The target is gas vesicle protein F from Dolichospermum flosaquae.

Target sequence: MSIPLYLYGIFPNTIPETLELEGLDKQPVHSQVVDEFCFLYSEARQEKYLASRRNLLTHEKVLEQTMHAGFRVLLPLRFGLVVKDWETIMSQLINPHKDQLNQLFQKLAGKREVSIKIFWDAKAELQTMMESHQDLKQQRDNMEGKKLSMEEVIQIGQLIEINLLARKQAVIEVFSQELNPFAQEIVVSDPMTEEMIYNAAFLIPWESESEFSERVEVIDQKFGDRLRIRYNNFTAPYTFAQLDS

Starting minibinder, 68 residues: GKEKERERARLIIRKFSKYLFYLSLVGIDIDLNSEPFKEQYDKFDDEERAAFKRILKKYGLPTNVKEN

Co-folded model of the target and the binder:
């Protein structure tokens, strides 16, 4: 007869009720200490929540408002985690992961996660590359009007890919040389599209963010209009605060 | 073995699709119904053909390969 719990995050410090946060289904957000950890939760009105834009933003807003209030060390839980009761939380979340939770919170103390996604115009970059590389330009011109096998397309494509990768790495190296020294830990993820050339998260000291962001701007200026940078300097630390299963 | 053949086909599909995209960006469009390509495409199973068309669509490339 317990009401299920929708969980937002786990904190090493008690979160005061005075925050007056509103969660999913317009339910109030509560805090509950279990063992030595504090959970932010709402009473769950559904067994499963649709991953709509509204619901996803509500989940993230709860975490971000709590961080704005000074509770910056946390394990953010993924959207949609509904748990039957506090006994289940103890047996399935706390007991199997207690040492790991403590290690994560120690790692995050005084740190923040920032992320960078770098995009370029793949068509423009390829065209510039082809115009500056006479051998590649010649091979492209030789292909027009010919019936090519799969293998022949792959051979030419490999030459294009090698040179394009070199251009991507030259850009990435400039960012890495300037930004990596700020970070205790870095996670580089695979690009999701041909337009995205770099996707990285950095765990940096909290006070370093303004210098970090200024460095990003300086580097971007060196590339003129070639790059579009998506920089996120305030987010729950989803990359660096994860539990092993 | 059959698993090694399936892995090779998946690799070919990913590489070829990516390189078609690069070539299209530099002004070269390959005829997917030409005999050299069609021979290899006809060796793919239905799942591989569906994967190929899905990747082409992701890149904004034509997905019309004639069935024989």
């Amino acid at each position: 007869m317990s009401i299920p719990l929708y969980l937002y995050g786990i904190f090493p410090n008690t979160i005061p009720e005075t925050l007056e946060l509103e969660g999913l289904d317009k339910q109030p957000v509560h805090s509950q200490v279990v063992d030595e950890f504090c959970f932010l939760y709402s009473e769950a009105r559904q067994e499963k929540y649709l991953a709509s834009r509204r619901n996803l933003l509500t989940h993230e807003k709860v975490l971000e408002q709590t961080m704005h209030a000074g509770f910056r060390v946390l394990l953010p839980l993924r959207f949609g985690l509904v748990v039957k009761d506090w006994e289940t939380i103890m047996s399935q979340l706390i007991n199997p992961h207690k040492d790991q939770l403590n290690q994560l919170f120690q790692k995050l103390a005084g740190k923040r996660e920032v992320s960078i996604k770098i995009f370029w115009d793949a068509k423009a970059e390829l065209q510039t590359m082809m115009e500056s590389h006479q051998d590649l330009k010649q091979q492209r011109d030789n292909m027009e009007g010919k019936k090519l096998s799969m293998e022949e397309v792959i051979q030419i494509g490999q030459l294009i890919e090698i040179n394009l990768l070199a251009r991507k790495q030259a850009v990435i190296e400039v960012f890495s040389q300037e930004l990596n020294p700020f970070a205790q830990e870095i996670v580089v993820s695979d690009p999701m599209t041909e337009e995205m050339i770099y996707n990285a998260a950095f765990l940096i000291p909290w006070e370093s963010e303004s210098e970090f962001s200024e460095r990003v701007e300086v580097i971007d200026q060196k590339f003129g209009d070639r790059l579009r940078i998506r920089y996120n300097n305030f987010t729950a630390p989803y990359t660096f605060a994860q539990l092993d299963s | 073995g059959k698993e090694k053949e399936r892995e090779r086909a998946r690799l070919i599909i990913r590489k070829f699709s990516k390189y078609l995209f690069y070539l299209s960006l530099v002004g070269i469009d390959i005829d997917l119904n030409s005999e050299p390509f069609k021979e290899q495409y006809d060796k793919f199973d239905d799942e591989e053909r569906a994967a190929f068309k899905r990747i082409l669509k992701k890149y904004g490339l034509p997905t019309n390969v004639k069935e024989n």

All structures and outcomes below are a model's predictions, plausible but untested by experiment.

The first mutant, L20→M/L23→Y/V26→Q, was expected to be a weaker binder than the start, which remained the running best. All three changes lay in the binder's first helix. M20 lost a light touch on target V153, Y23 hydrogen-bonded to the target backbone at V153 and G157, and Q26 gave up target M130 while hydrogen-bonding to R140. The new bonds may not have repaid the cost of placing polar groups against a largely hydrophobic surface.

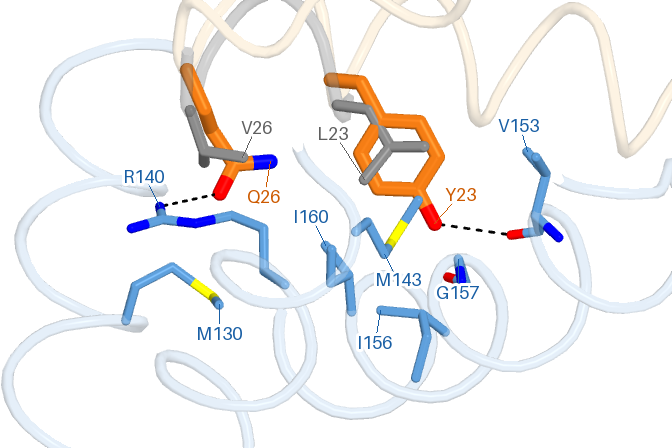
L23→Y/V26→Q near target M130, R140, V153 and G157, with old side chains gray, new ones orange and target residues blue. These views use one predicted model apiece and draw its polar contacts as dashes; the text follows the consensus of the predictions, so the two can differ.

F21→W/V26→I/I30→V brought a predicted gain and became the running best. The larger ring of W21 reached target A122 as well as E194. I26 stayed against target M130 and R140 but left L126, while V30, in the loop after the first helix, kept target V153 and released L148. A better nonpolar fit is plausible, though no single change could be credited.

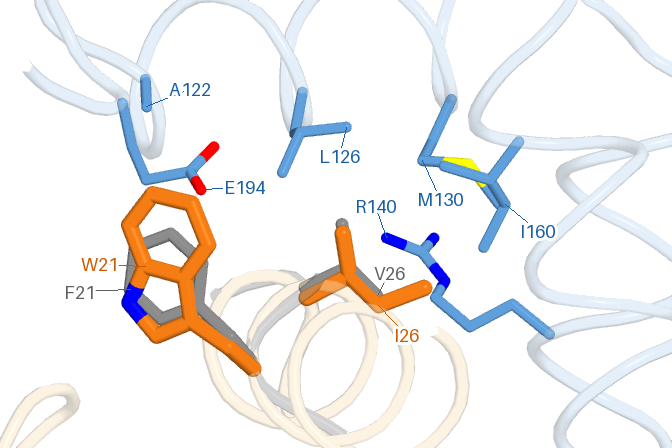
V26→I/F21→W beside target A122, L126, M130, R140 and E194.

Y19→N/Y22→L/Y59→I was far less likely to bind, by the model. Binder Y19 had lain along target I154, G157, Q158 and E161, hydrogen-bonding to the last; N19 bonded to the I154 backbone but fell short of Q158 and E161. L22 retained only target E161, losing L126, I160 and L164, and I59 in the third helix lost target E194. Removing so much aromatic surface probably left the target helix poorly covered.

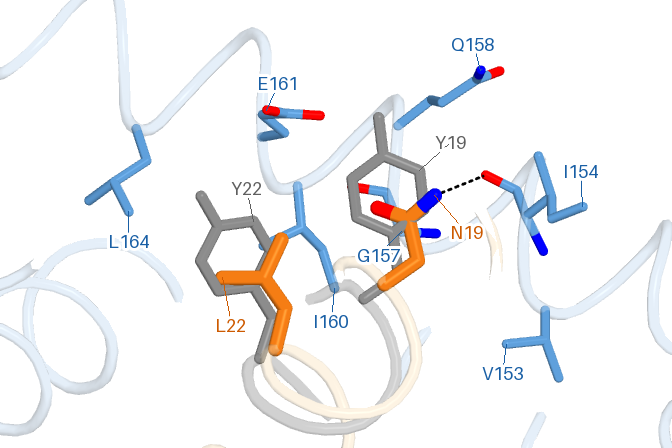
Y19→N/Y22→L against target I154, G157, Q158, I160, E161 and L164.

L25→M/V30→W was predicted to be harmless but no improvement, and was not kept. M25 rested on target K123 and L126 as leucine had, adding a backbone hydrogen bond to Q127. W30 lost target V153, suggesting that this loop contact mattered little.

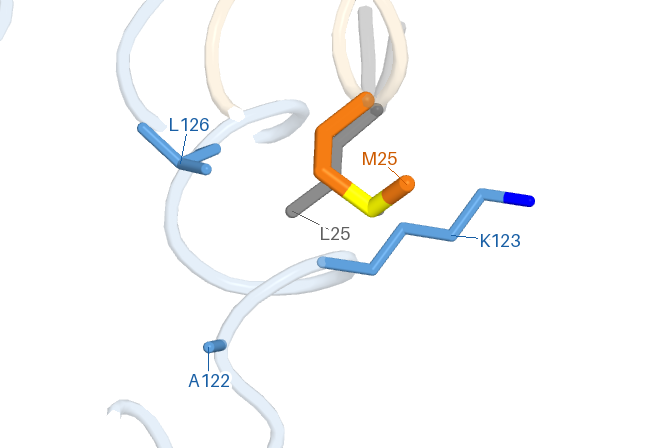
L25→M next to target A122, K123 and L126.

I26→E/I28→Q produced a large predicted loss. E26 formed a salt bridge with target R140 but no longer lay against M130, and Q28 in the binder's loop let go of target R140, M143 and E144. The binder also shifted on the target. Pairing the arginine's charge was apparently a poor substitute for the nonpolar packing around it.

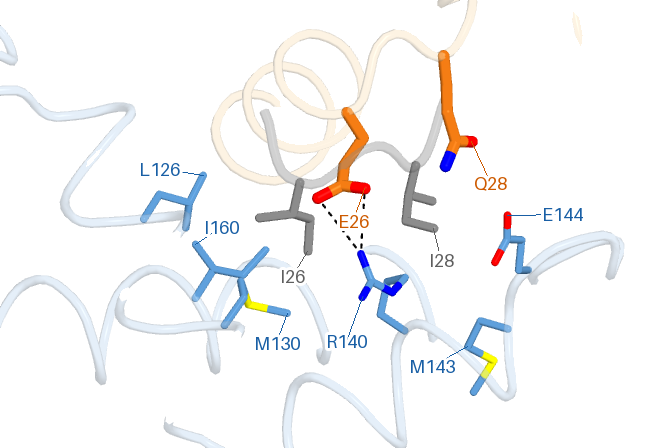
I26→E/I28→Q among target M130, R140, M143 and E144.

G1→K/K4→E/S17→A made no real difference to predicted binding, and the running best stood. None of these positions, at the binder's N-terminus and in its first helix, held a lasting contact with the target before or after.

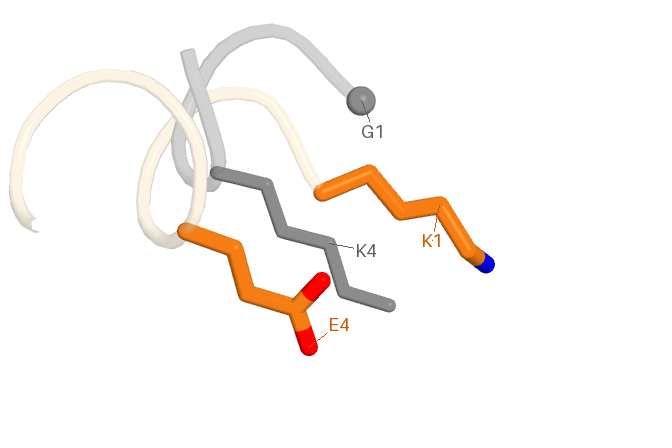
G1→K/K4→E, with no target residue near enough to be drawn.

W21→K/Y22→P was about as likely to bind as the running best, by the model, and was set aside. K21 lost target A122 and E194, and P22 merely grazed target L126, where tyrosine had also covered I160, E161 and L164. Proline also tends to disrupt a helix. New contacts appeared elsewhere, including binder I26 on target I160, but they do not readily explain this tolerance.

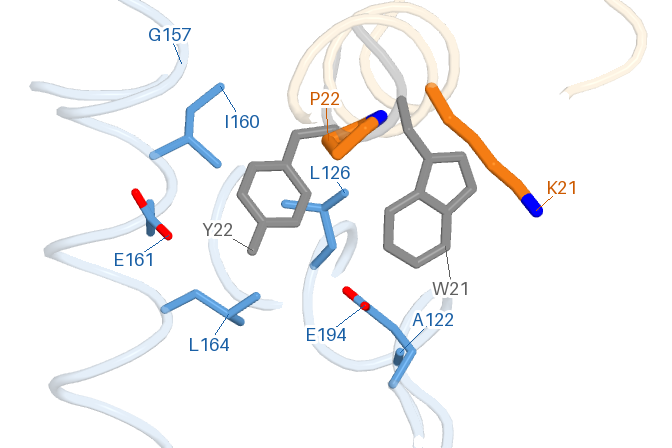
Y22→P/W21→K facing target A122, L126, I160, E161, L164 and E194.

Y19→A/W21→V/L25→W was predicted to be harmful. A19 touched only target V153, giving up the tyrosine's broad footprint and its hydrogen bond to E161, and V21 did not reach the target. W25 picked up target A122 alongside K123 and L126. Since the previous mutant had tolerated losing binder W21, the missing Y19 was the likelier cause.

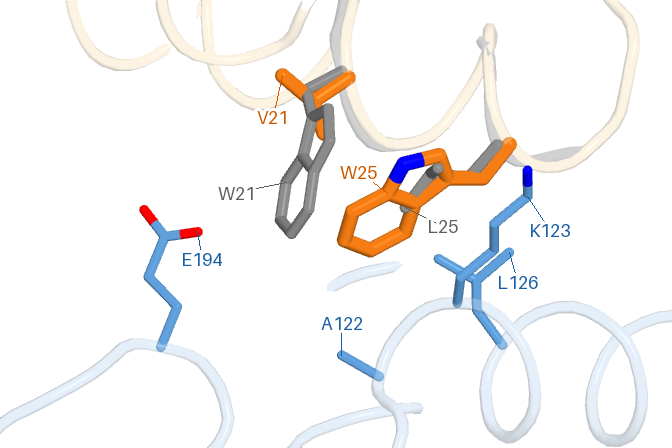
L25→W/W21→V near target A122, K123, L126 and E194.

With Y19→S/Y22→I/F44→Q, the design was expected to be a weaker binder. S19, like alanine, reached only target V153. I22 preserved much of the tyrosine's packing but missed target L164, and Q44, in the loop after the binder's second helix, came away from target M150. The result again implicated position 19 without isolating it.

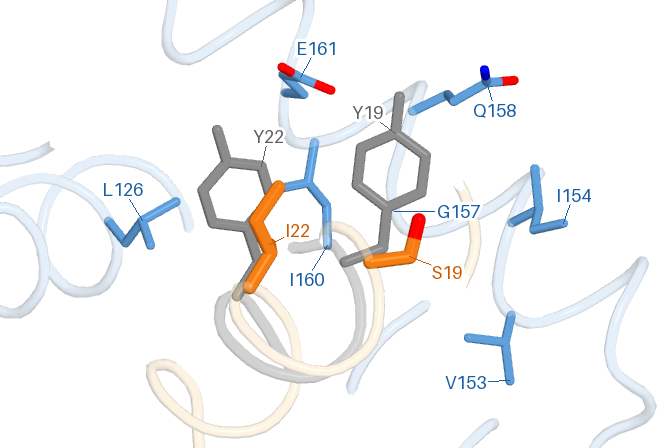
Y22→I/Y19→S along target L126, V153, I154, I160 and E161.

K18→F/W21→Y gave a predicted loss. F18 leaned on target E194 but could not replace the lysine's salt bridge to E161, while Y21 made no lasting contact. Binder Y59 also lost target E194. A phenyl ring between acidic residues may have been a poor match, although the two changes could not be separated.

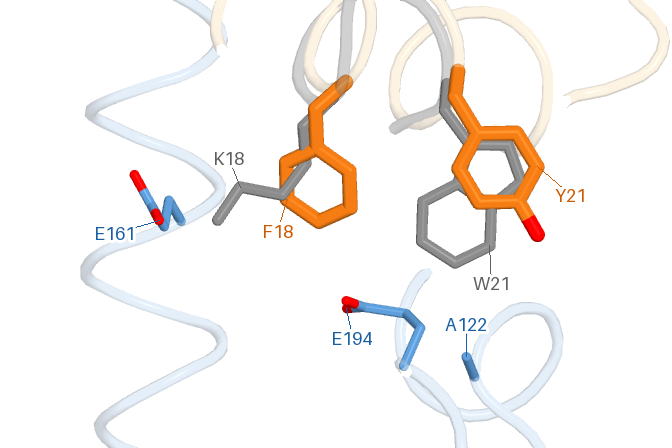
K18→F/W21→Y beside target A122, E161 and E194.

R10→L/L23→F/Q40→L was neutral in the prediction and was not carried forward. F23 kept the leucine's contacts with target M143, V153 and I156 and extended to I160. L40 in the second helix met target M150 as glutamine had, and position 10 stayed off the interface. Binder F16 and L20 lost target V153, perhaps offsetting the ring's extra reach.

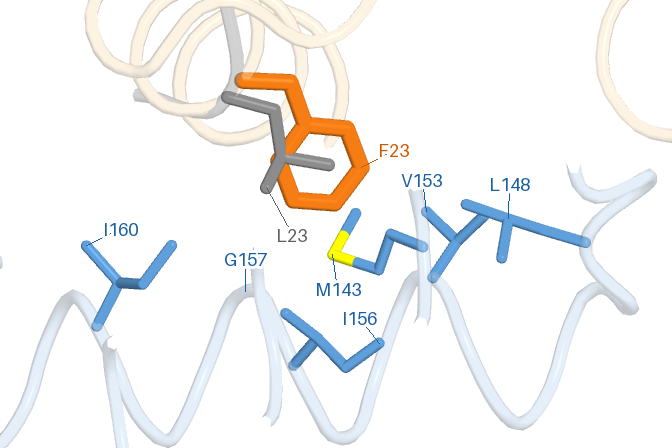
L23→F among target M143, V153, I156 and I160.

K18→V/V30→W left predicted binding about level, so the running best was unchanged. V18 lost the salt bridge to target E161, and W30 again left target V153. Binder K15 and R14 formed bridges to target E161 and E194 respectively, suggesting that nearby positive charges could cover for K18.

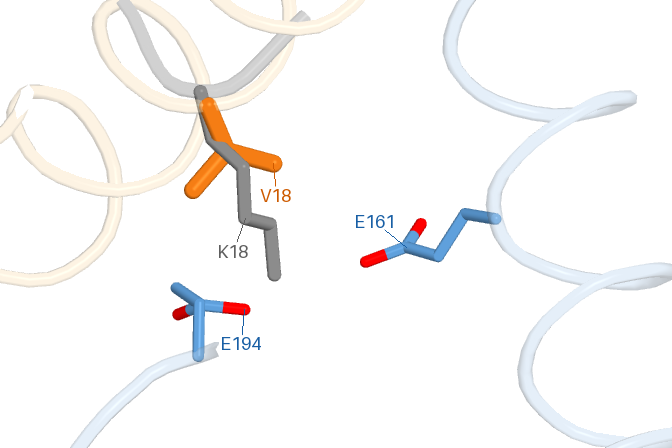
K18→V near target E161 and E194.

Y19→S/D31→Y was less likely to bind, by the model. S19 hydrogen-bonded to the backbone of target V153 but abandoned the tyrosine's contacts from I154 to E161. Y31 gave the binder's loop new contacts with target G145, K146 and K147. These apparently could not make up for a ring lying over target G157, where the lack of a side chain leaves room for one.

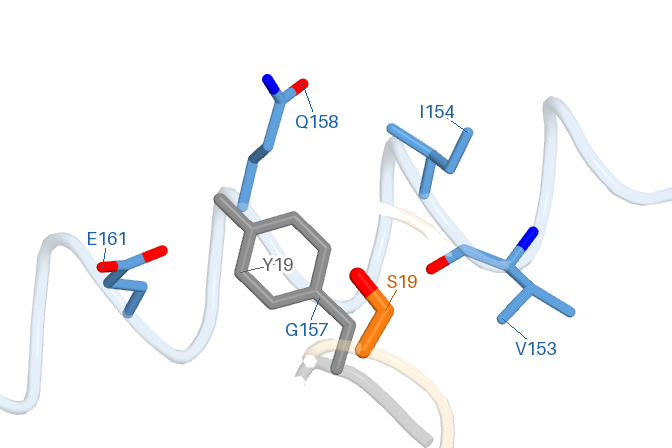
Y19→S over target V153, I154, G157, Q158 and E161.

L25→Q/I26→E/Q40→E was predicted to be harmful. Each new side chain kept its predecessor's target partners: K123 and L126 for Q25, M130 and R140 for E26, and M150 for E40. E26 even added a salt bridge to R140. The likely cost was stripping water from polar groups to set them against leucine and methionine, though binder W21 and I28 also lost contacts.

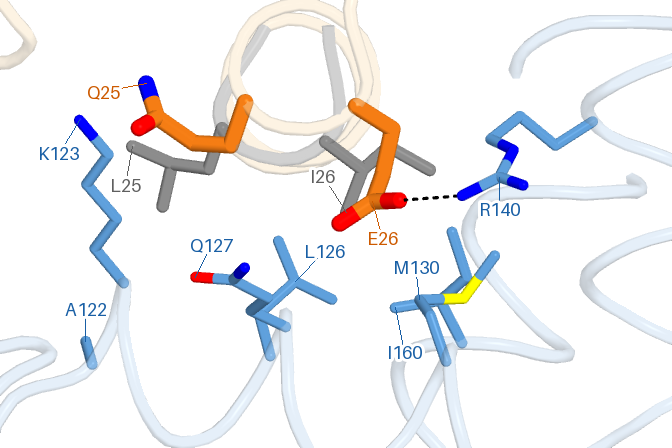
I26→E/L25→Q against target K123, L126, M130 and R140.

F16→A/E67→D was expected to be a stronger binder and became the running best. A16, in the first helix, still touched target M150 and I154 but no longer V153. Binder I12, K15 and V30 gained target M150, I154 and L148 respectively. As position 67 made no contact in either form, a reasonable inference is that removing the bulky ring let the binder settle more closely.

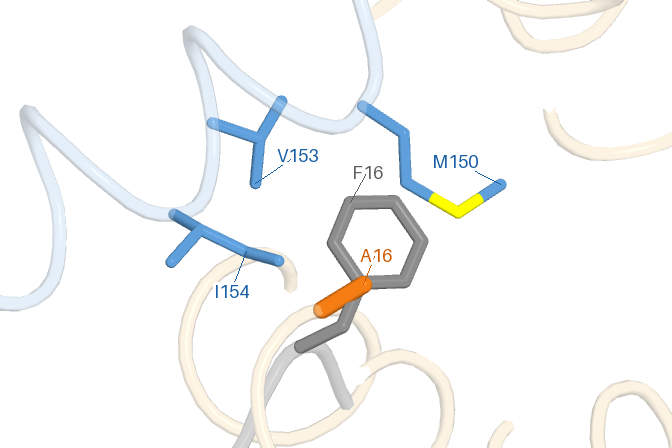
F16→A beside target M150, V153 and I154.

L23→F/D46→K/I55→Y yielded a slight predicted gain and was carried forward as the running best. Leucine had touched only target M143 and V153 in this background, whereas F23 also reached I156 and I160. K46 and Y55, in the third helix, stayed clear of the target. Fuller coverage of the hydrophobic patch may have helped, although L23→F had earlier been part of a neutral mutant.

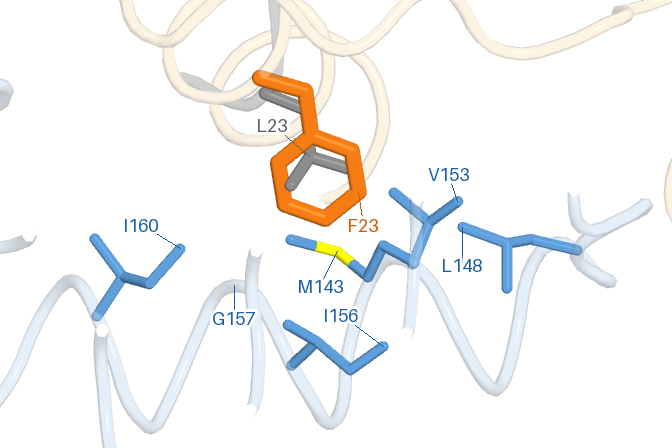
L23→F facing target M143, L148, V153, I156 and I160.

K2→T/Y55→K/Y59→R was expected to bind about equally well and was not adopted. Binder positions 2 and 55 lay off the interface. R59 only brushed target E194, as tyrosine had in the running best, and its positive charge produced no salt bridge there.

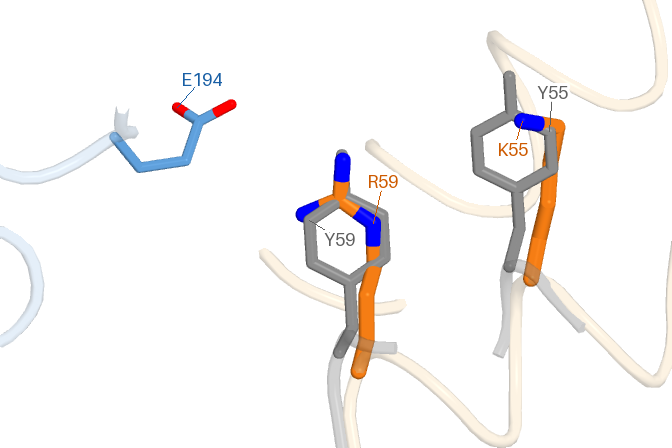
Y59→R/Y55→K with target E194.

K15→F/A16→I brought neither a predicted gain nor a loss, and the running best stayed. F15 lost the lysine's contact with target I154, while I16 met target M150 and I154 just as alanine had. Position 16 thus seemed to have room for a medium-sized aliphatic side chain.

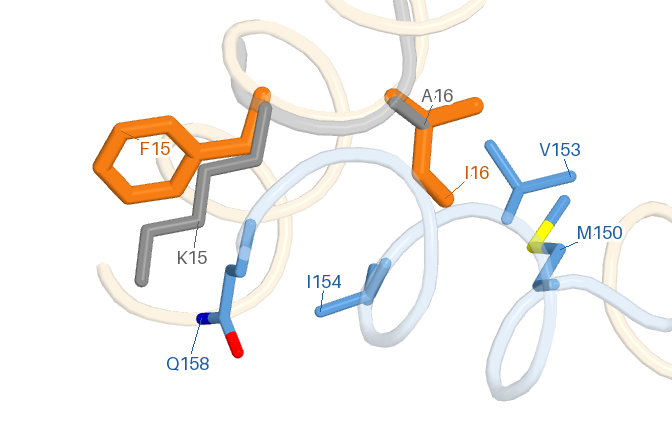
A16→I/K15→F near target M150, V153, I154 and Q158.

K18→N/I28→V/P36→R was predicted to be harmless, without displacing the running best. N18 gave up salt bridges to target E161 and E194, and V28 held target R140 and M143 but not E144. In the second helix, R36 added a hydrogen bond to the backbone of target K147 and a salt bridge to E152, which may have balanced those losses.

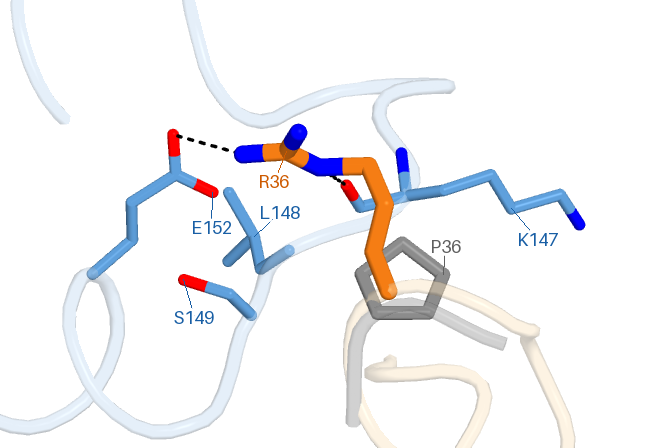
P36→R beside target K147, L148, S149 and E152.

The best design overall combined F16→A/F21→W/L23→F/V26→I/I30→V/D46→K/I55→Y/E67→D. By the model, it was far more likely to bind than the start, and its interface was predicted with confidence.

Final sequence: GKEKERERARLIIRKASKYLWYFSLIGIDVDLNSEPFKEQYDKFDKEERAAFKRYLKKYGLPTNVKDN

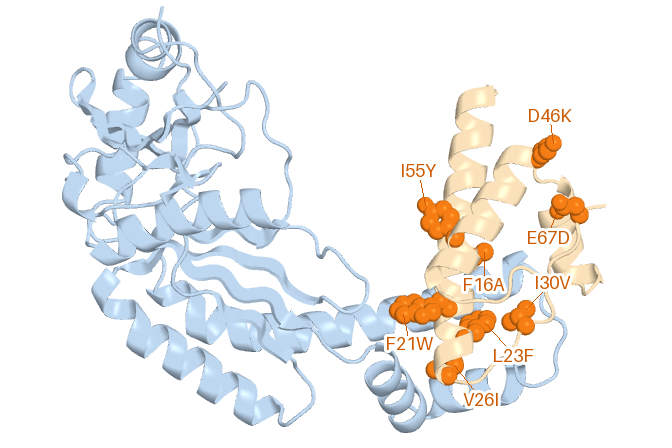
The whole final complex, with the target pale blue, the binder pale orange and side chains that differ from the start as orange spheres.

Against this target, the predictions favored a mostly hydrophobic binder helix laid across the target helices bearing L126 and M130 and running from M150 to L164. The clearest preferences were tyrosine at binder position 19, covering target G157 and hydrogen-bonding to E161, and a nonpolar side chain such as isoleucine at 26, against target M130 and R140. Isoleucine or valine suited binder position 28, beside target M143. Alanine or isoleucine fitted 16, and phenylalanine at 23 had at most a slight edge over leucine. Leucine or methionine served at 25, while binder F37, Q40 and F44 gathered around target M150.

Binder K18 paired with target E161 and E194 but could be replaced when other salt bridges formed. W21 and Y22 made broad contacts, yet one mutant lost both without a predicted penalty, so neither was shown to be essential. The predictions argued mainly against small side chains at binder position 19 and against glutamine or glutamate at 26. Every mutant carrying one of these was expected to bind more weakly, even when it gained a hydrogen bond or a salt bridge.